# Side-chain changes in a minibinder against a Streptomyces acyl carrier protein

The target, an acyl carrier protein from Streptomyces: MHLEDLTAVLRECAGESESAGLTTAALDVSFADLGYDSVAVLETTARIERDHGVVLDEEAVSEAETLGQYLALVNEALADGTRAA

The starting design, a 93-residue minibinder: SNREGRAIFLVFVDAAKKGTMTFDVFARKARENGVDLSDKQHRKIFDMFAPSKSFNRTLAQIVAEGNLSDEEIEERFEDFIVALMKVIRKLQQ

Computed backbone of the complex, before any changes:
Amino acid sequence: MHLEDLTAVLRECAGESESAGLTTAALDVSFADLGYDSVAVLETTARIERDHGVVLDEEAVSEAETLGQYLALVNEALADGTRAA
Amino acid sequence: SNREGRAIFLVFVDAAKKGTMTFDVFARKARENGVDLSDKQHRKIFDMFAPSKSFNRTLAQIVAEGNLSDEEIEERFEDFIVALMKVIRKLQQ
């Protein structure tokens, strides 16, 4: 998953950003800077888990402040799901 | 199961339709629908979701459409129901 994929999900789940457009988002931008609250992040997480068949660690998600930190959690979960035993 | 998350979500939807979003109404209706949480736990859910801009946008969309059955609401907004259920499960630990 790339940044553009995450911003597309955010737009669909939580709507357009009020502070800055999602098109100007960068990896070091926080959810709070974009005007997204914890409920928006929780809904987005549920959507990603459903779409990709993964489970993100809830504590790690709550600690992720930036889009880049969140993307790292998503991509780690996706890689774990594809790893051979 | 997601039954408790669905029940709480529909309580919020009903409160939005009636304009009666208060903690006392929320907690009473949640218990009437079989949600087994303490008053402190209901307060935590209410304080997280009731003021949320993202959540309130969704509630307003449901109210504006006006014709959605409970089943249609549950199906279309499953991601919010899952989010609610995760919060409930963490509170029950």

All structures and binding effects described here were computed, and would need experiments to confirm them.

## The site

The target offered a small nonpolar patch (V39, A40, L42, A46) among acidic residues (E18, D37, E43, E49, E58) and two arginines (R47, R50). Binder F49 and the neighbouring loop and helix 4 covered the region around target D37 and V39, while binder helix 6 lay along the target helix bearing L42 through R50.

Each variant was made from the baseline, the best design up to that point, and compared with it.

## A83L

Binder A83, in helix 6, rested against target L42. With leucine in its place, the binder was predicted to bind far less strongly.

L83 still met target L42, but binder D79 and V82 lost their packing against target R47 and A46, respectively, and the hydrogen bonds from helix 4 rearranged. The extra bulk probably kept helix 6 from seating closely. Alanine stayed.

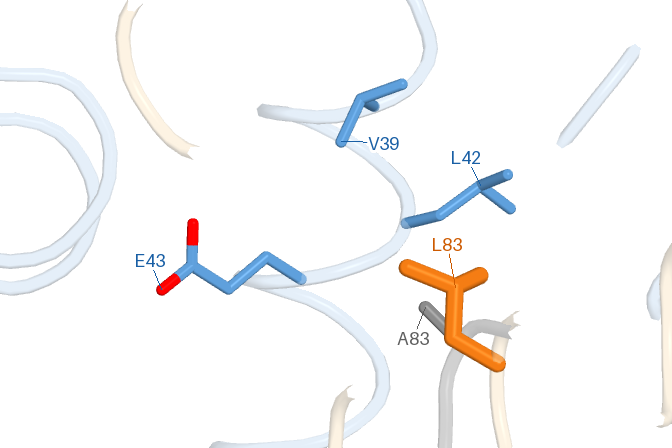
A83L beside target V39, L42 and E43, with the old side chain gray, the new one orange and target residues blue. Throughout, dashed lines are the polar contacts of just the one model drawn; only those that persist from model to model count as bonds in the text.

## F80W/K86E

In helix 6, binder F80 touched target V39 and E43, while K86 formed a salt bridge with target E49 and lay against E58. Compared with the baseline, this variant was computed to bind much more weakly.

It had no reliable bound arrangement and was dropped. Glutamate may have repelled the target's acids, or tryptophan may have been too large; the two effects could not be separated.

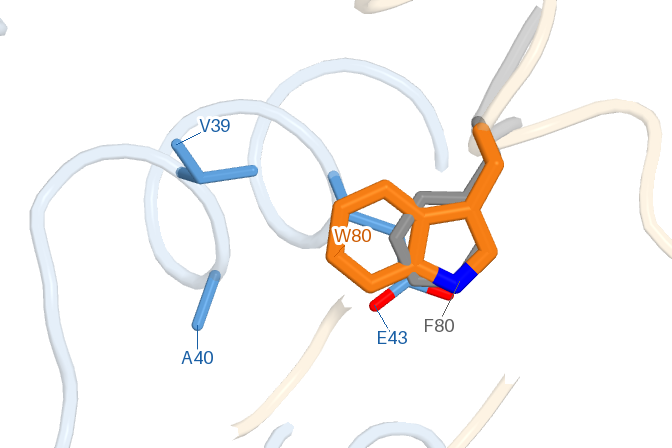
F80W near target V39, A40 and E43.

## S52L/F80N/A83V

Binder S52, in the loop, hydrogen-bonded to target D37 and touched V39. Binder F80 and A83 covered target V39, E43 and L42. In the predictions, the three changes appeared to compromise binding severely.

The binder could not be placed with confidence. Loss of the serine hydroxyl, a polar amide at position 80 and branching at position 83 were all plausible causes, and none of the changes was kept.

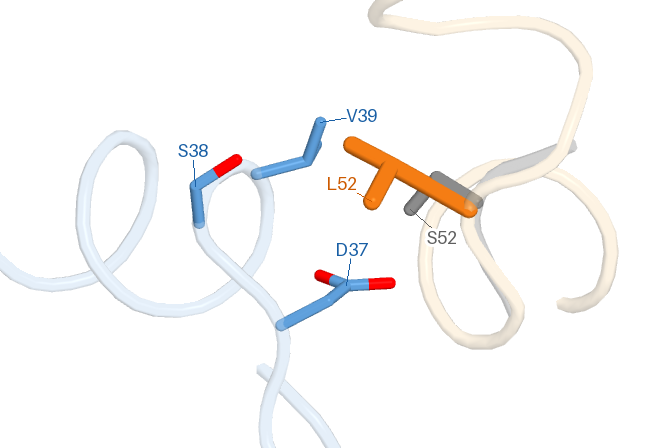
S52L laid onto the earlier design's pose, with target D37, S38 and V39.

## F80I/A83E

These changes replaced binder F80, against target V39 and E43, and binder A83, against target L42. So altered, the binder was expected to bind less strongly, and the baseline stood.

I80 retained only target E43, while E83 reached target L42 and A46. Binder K53 lost its salt bridge to target E18, and binder R57 and D79 also gave up contacts. A carboxylate on a nonpolar patch is costly to strip of water, although isoleucine may have shared the blame.

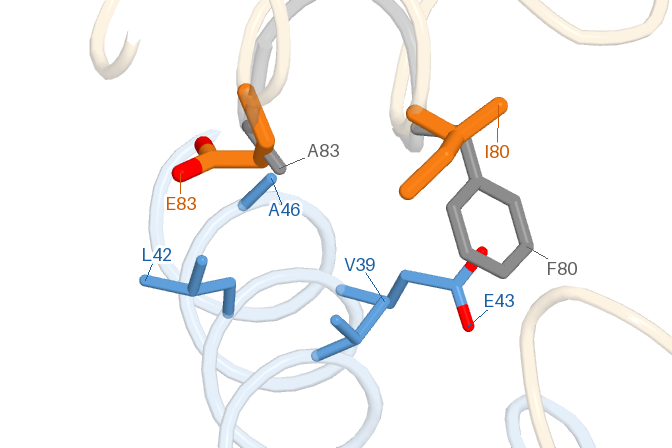
A83E and F80I with target V39, L42, E43 and A46.

## S52M

Here binder S52, the partner of target D37 and V39, was changed alone. Against the baseline, the variant's modelled binding was far weaker.

No dependable complex emerged, so serine remained. Methionine is longer and cannot donate serine's hydrogen bond, which suggested that this loop position needed a small donor facing target D37.

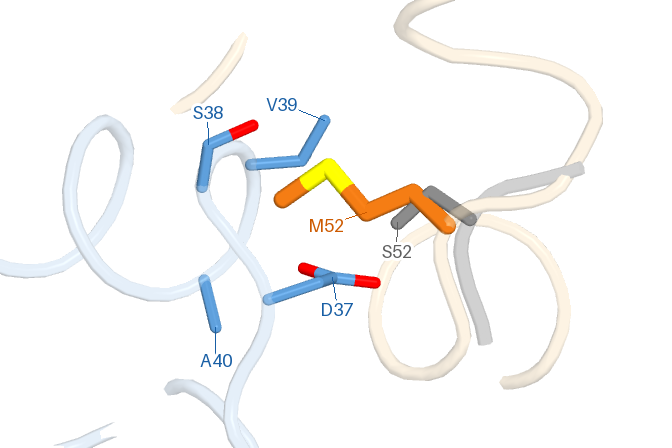
S52M superimposed on the earlier design's pose, beside target D37, S38, V39 and A40.

## F55P/A83I

Binder F55, in helix 4, only grazed target V39, and A83 sat on target L42. Together the changes appeared to damage predicted binding badly and were discarded.

The binding geometry was uncertain. Proline may have distorted helix 4, and isoleucine may have crowded the space that alanine occupied.

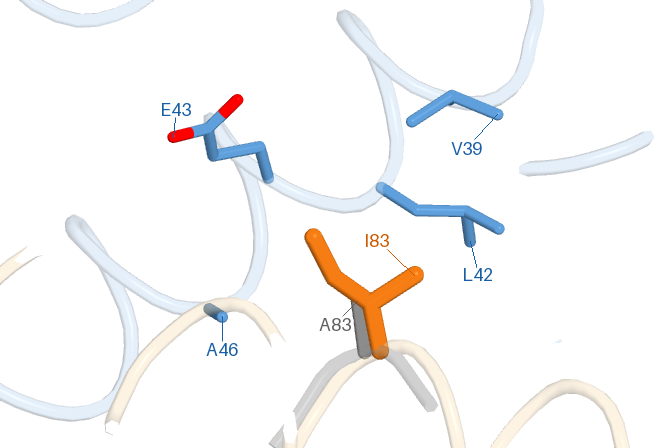
A83I among target V39, L42, E43 and A46.

## F80L

The ring of binder F80 lay across target V39 and E43. With leucine there, the binder was predicted to bind more strongly, and this variant became the baseline.

L80 packed only against target E43, but binder F55 now settled onto target V39, and binder S54 gained hydrogen bonds to target D37 and the backbone of A40. A smaller nonpolar side chain apparently let helix 4 fit better. A change can give up a contact of its own and still benefit the interface.

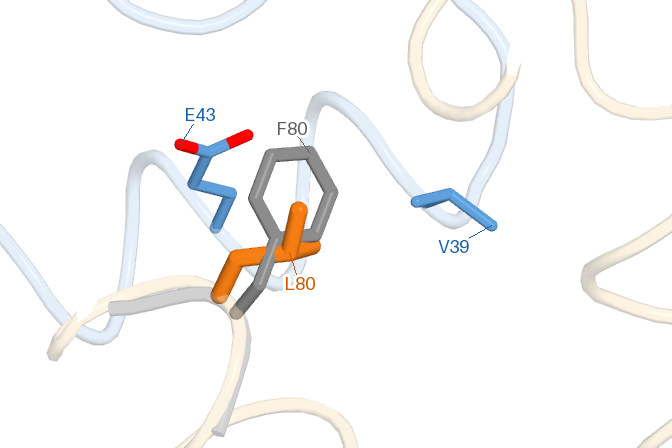
F80L next to target V39 and E43.

## S54W/V87W

Binder S54 hydrogen-bonded to target D37 and the A40 backbone, while binder V87 just brushed target L42. Relative to the new baseline, the variant was computed to bind more weakly and was set aside.

W54 spread over target C13, A14, Y36, V39 and A40, with hydrogen bonds to D37 and E43; W87 remained marginal. However, binder D79 and K86 lost packing against target A46 and E58. Added bulk at one end of the interface may have loosened the other.

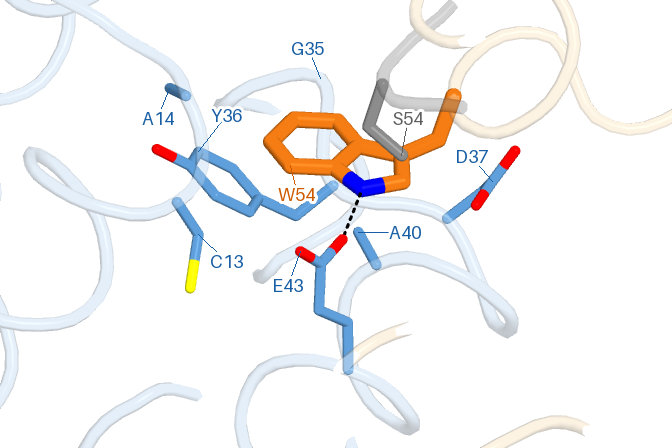
S54W with target residues including C13, A14, Y36, D37, A40 and E43.

## S52D/D79E/K90R

Binder S52 bonded to target D37; binder D79 touched target A46 and paired with R47 and R50; binder K90 scarcely reached target E59. By the calculations, this combination appeared to weaken binding greatly.

It gave no trustworthy placement and was not retained. Aspartate facing target D37 was a likely source of repulsion, though the two charge-preserving changes could also have contributed.

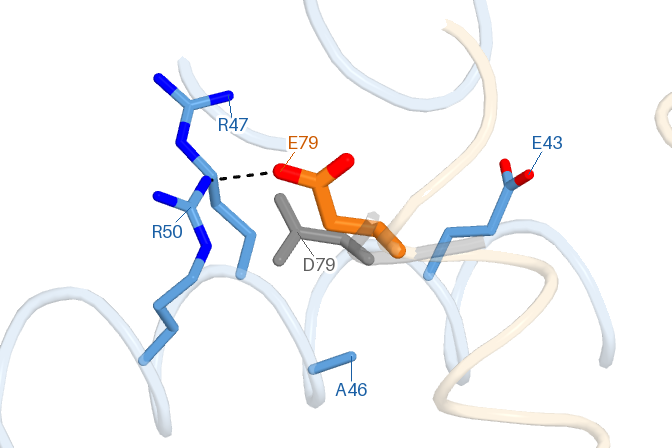
D79E near target E43, A46, R47 and R50.

## I8L/A15L

Binder I8 and A15, in helix 1, had no lasting contact with the target. With both changed to leucine, the binder was expected to bind about as strongly as before.

Neither leucine engaged the target, consistent with that result, although binder K86 lost its packing against target E58. The baseline was unchanged.

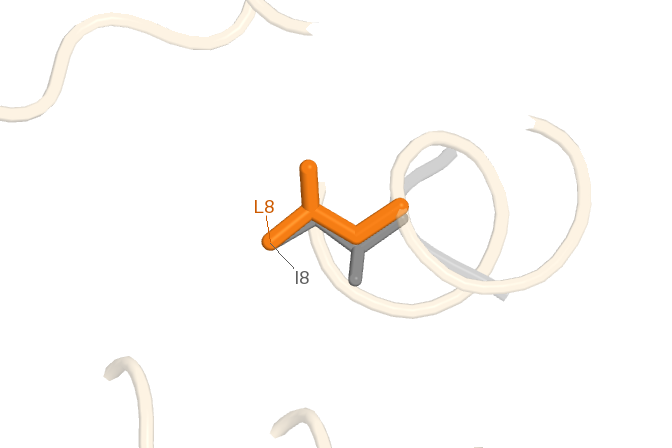
I8L, with no target residue close enough to be drawn.

## R3K/D39E/K53P

Binder R3 and D39 lay outside the interface, and K53 made a backbone hydrogen bond with target D37. Variant and baseline were predicted to bind about equally, so the baseline stayed.

P53 only skimmed target D37. Proline lacks a backbone NH, which would account for the missing bond, but the contacts did not explain why the loss cost so little.

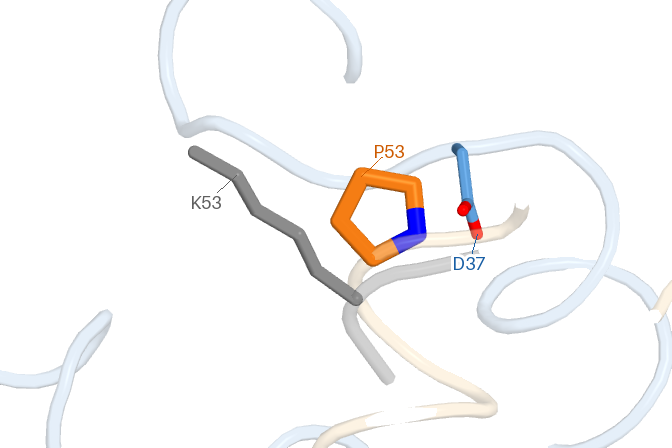
K53P beside target D37.

## M48L

Binder M48, in helix 3, lightly touched target S38, V39 and L42. The change appeared neutral for modelled binding and was not adopted.

L48 packed against target V39, while binder K86 lost its packing against target E58. The gain and loss may have offset each other.

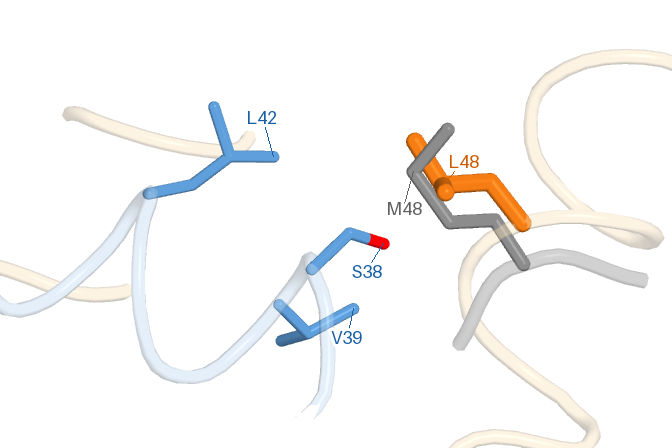
M48L with target S38, V39 and L42.

## E74A/K86Y

Binder E74, in helix 5, made no persistent target contact, whereas K86 paired with target E49 and leaned on E58. With both changes, the binder was predicted to bind more strongly, and both were carried forward.

Y86 lay across target L42, T45, A46 and E58 and hydrogen-bonded to E49, although binder S54 lost its bond to the target A40 backbone. Broader packing may have compensated for the salt bridge. Removing a negative charge from a binder facing an acidic site could also have helped, so neither change earned sole credit.

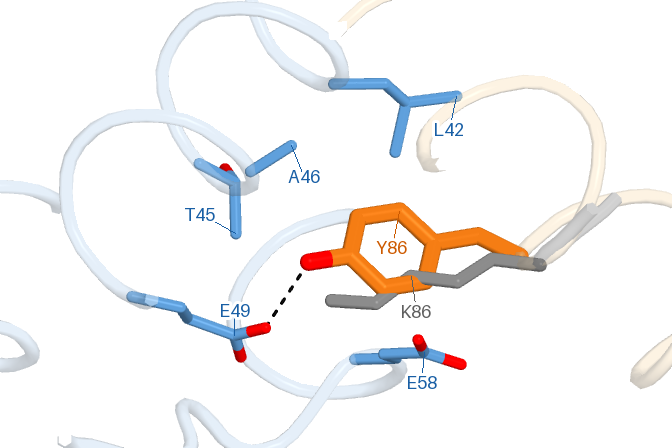
K86Y among target L42, T45, A46, E49 and E58.

## F49W/E78K/L80P

Binder F49 rested on target V39, binder E78 grazed target R50, and binder L80 met target E43. Set against the baseline, this variant was computed to bind far more weakly and was rejected.

Its position on the target was unresolved. Proline might have disrupted helix 6, tryptophan might have crowded target V39, and lysine might have repelled target R50.

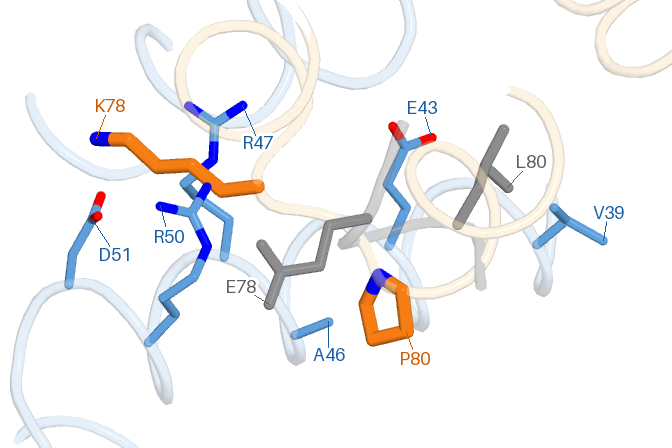
L80P and E78K laid onto the earlier design's pose, with target V39, E43, A46, R47, R50 and D51.

## D79Q/A83L/K90Q

Binder D79 touched target A46 and R47 and formed a salt bridge with R50. Binder A83 met target L42, and binder K90 hardly reached target S62. The changes appeared to compromise predicted binding and were not kept.

The binder shifted. Q79 contacted target A46, E49 and R50 without a salt bridge, L83 contacted target L42, T45 and A46, and Q90 made no stable contact. Helix 4 traded hydrogen bonds with target D37 for bonds with E43. Lost charge pairing and added bulk probably favored this different seating.

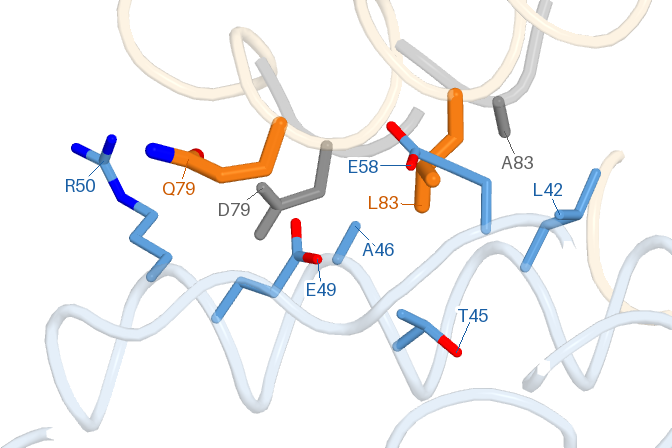
D79Q and A83L, with the old binder laid onto the new pose, near target L42, T45, A46, E49, R50 and E58.

## K53R/S54A/R57L

In helix 4, binder K53 engaged target E18 and D37, binder S54 met target A14 and D37, and binder R57 brushed target A14 through E16. With all three changed, the binder was expected to bind about as strongly, leaving the baseline in place.

R53 preserved lysine's interactions and added a hydrogen bond to the target E16 backbone. A54 packed against target A14 and A40, and L57 stayed peripheral. These gains may have balanced the loss of serine's hydrogen bond.

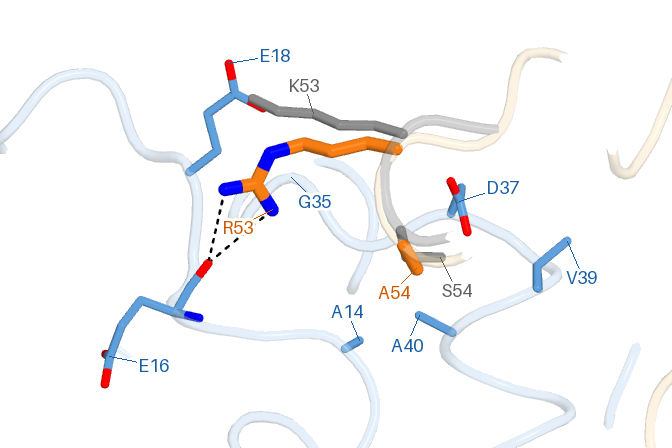
K53R and S54A with target residues including A14, E16, E18, D37 and A40.

## A60D

Binder A60, farther along helix 4, had no regular partner on the target. Beside the baseline, the variant showed about the same modelled binding and was not taken forward.

D60 found no partner either, so its charge was probably too remote to matter.

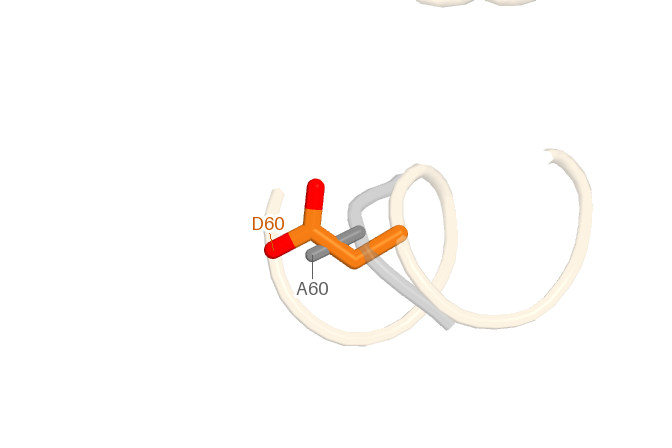
A60D, with no target residue near enough to appear.

## I8L/E78P/Y86K

Binder I8 lay off the interface, E78 grazed target R50, and Y86 covered target L42, T45, A46 and E58 while bonding to E49. This combination appeared to boost predicted binding and became the baseline.

The restored K86 formed salt bridges with both target E49 and E58. L8 remained out of contact, and P78 only brushed target R50. Proline near the start of helix 6 may have steadied it in a way that suited lysine, but no change was isolated. Since tyrosine and lysine each appeared in an improved variant, neither was shown to be inherently preferable.

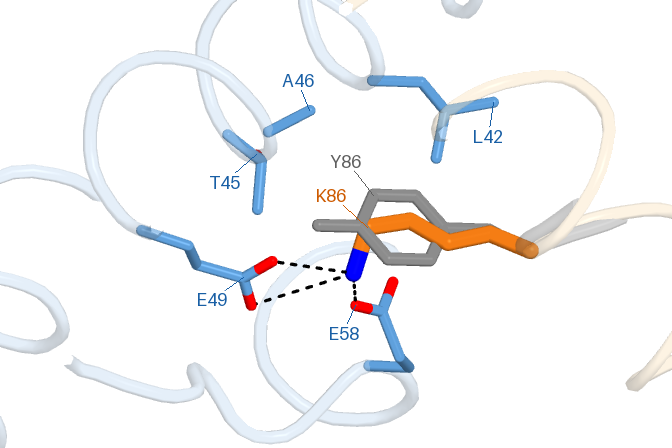
Y86K beside target L42, T45, A46, E49 and E58.

## K86N

Binder K86 paired with target E49 and E58 and also packed against the latter. With asparagine there, the binder was predicted to bind less strongly, so lysine stayed.

N86 hardly reached either glutamate. It most likely lacked both lysine's charge and reach and tyrosine's broad packing surface.

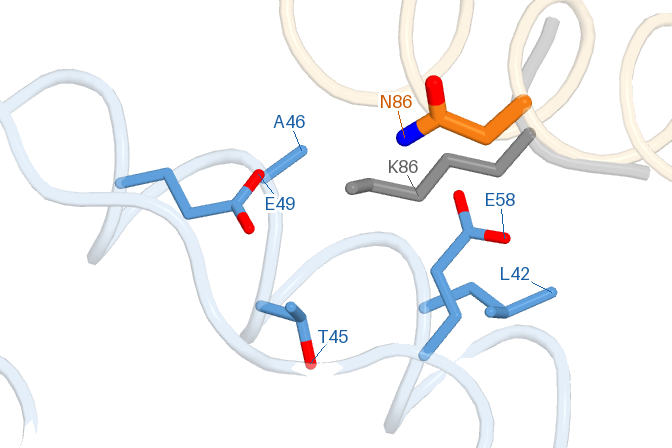
K86N near target L42, T45, A46, E49 and E58.

## The final design: I8L/E74A/E78P/F80L

The best design overall came from the I8L/E78P/Y86K variant, which also carried F80L and E74A. It was predicted to bind far better than the start, with a confidently modelled interface.

Its sequence: SNREGRALFLVFVDAAKKGTMTFDVFARKARENGVDLSDKQHRKIFDMFAPSKSFNRTLAQIVAEGNLSDEEIAERFPDLIVALMKVIRKLQQ

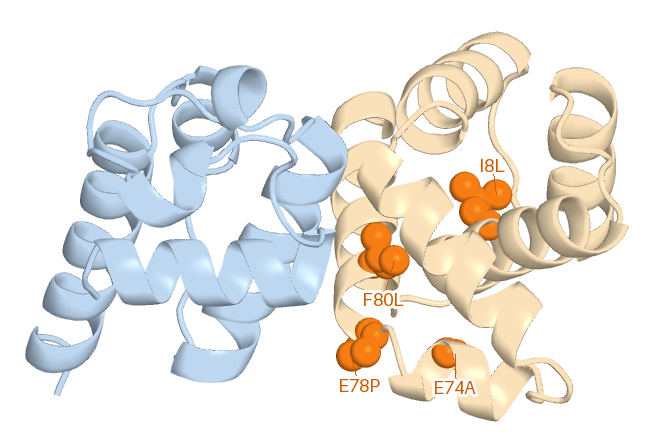
The whole final complex, with the target pale blue, the binder pale orange and side chains that differ from the start as orange spheres.

## What this target wants from a binder

The predictions favored a closely fitted nonpolar centre: binder F49 and F55 on target V39, binder V82 on target A46, and binder A83 on target L42. Leucine was preferred to phenylalanine at binder position 80, against target E43. Every variant that enlarged position 83 fared worse, although only leucine was tested alone.

Around that centre, they favored complementary polar groups. Binder S52 supplied a small hydrogen-bond donor to target D37, and binder D79 a negative charge to target R50. Binder position 86 suited a long side chain able to engage target E49 and E58, either lysine or tyrosine. Binder K53, S54 and R57 contributed contacts but tolerated some replacements.

The predictions argued against replacing binder S52, adding bulk at position 83, or placing a short neutral residue at 86. Less certainly, because the changes came in combinations, they also disfavored tryptophan at 54 or 80, proline at 55 or 80, and acidic residues at 83 or 86.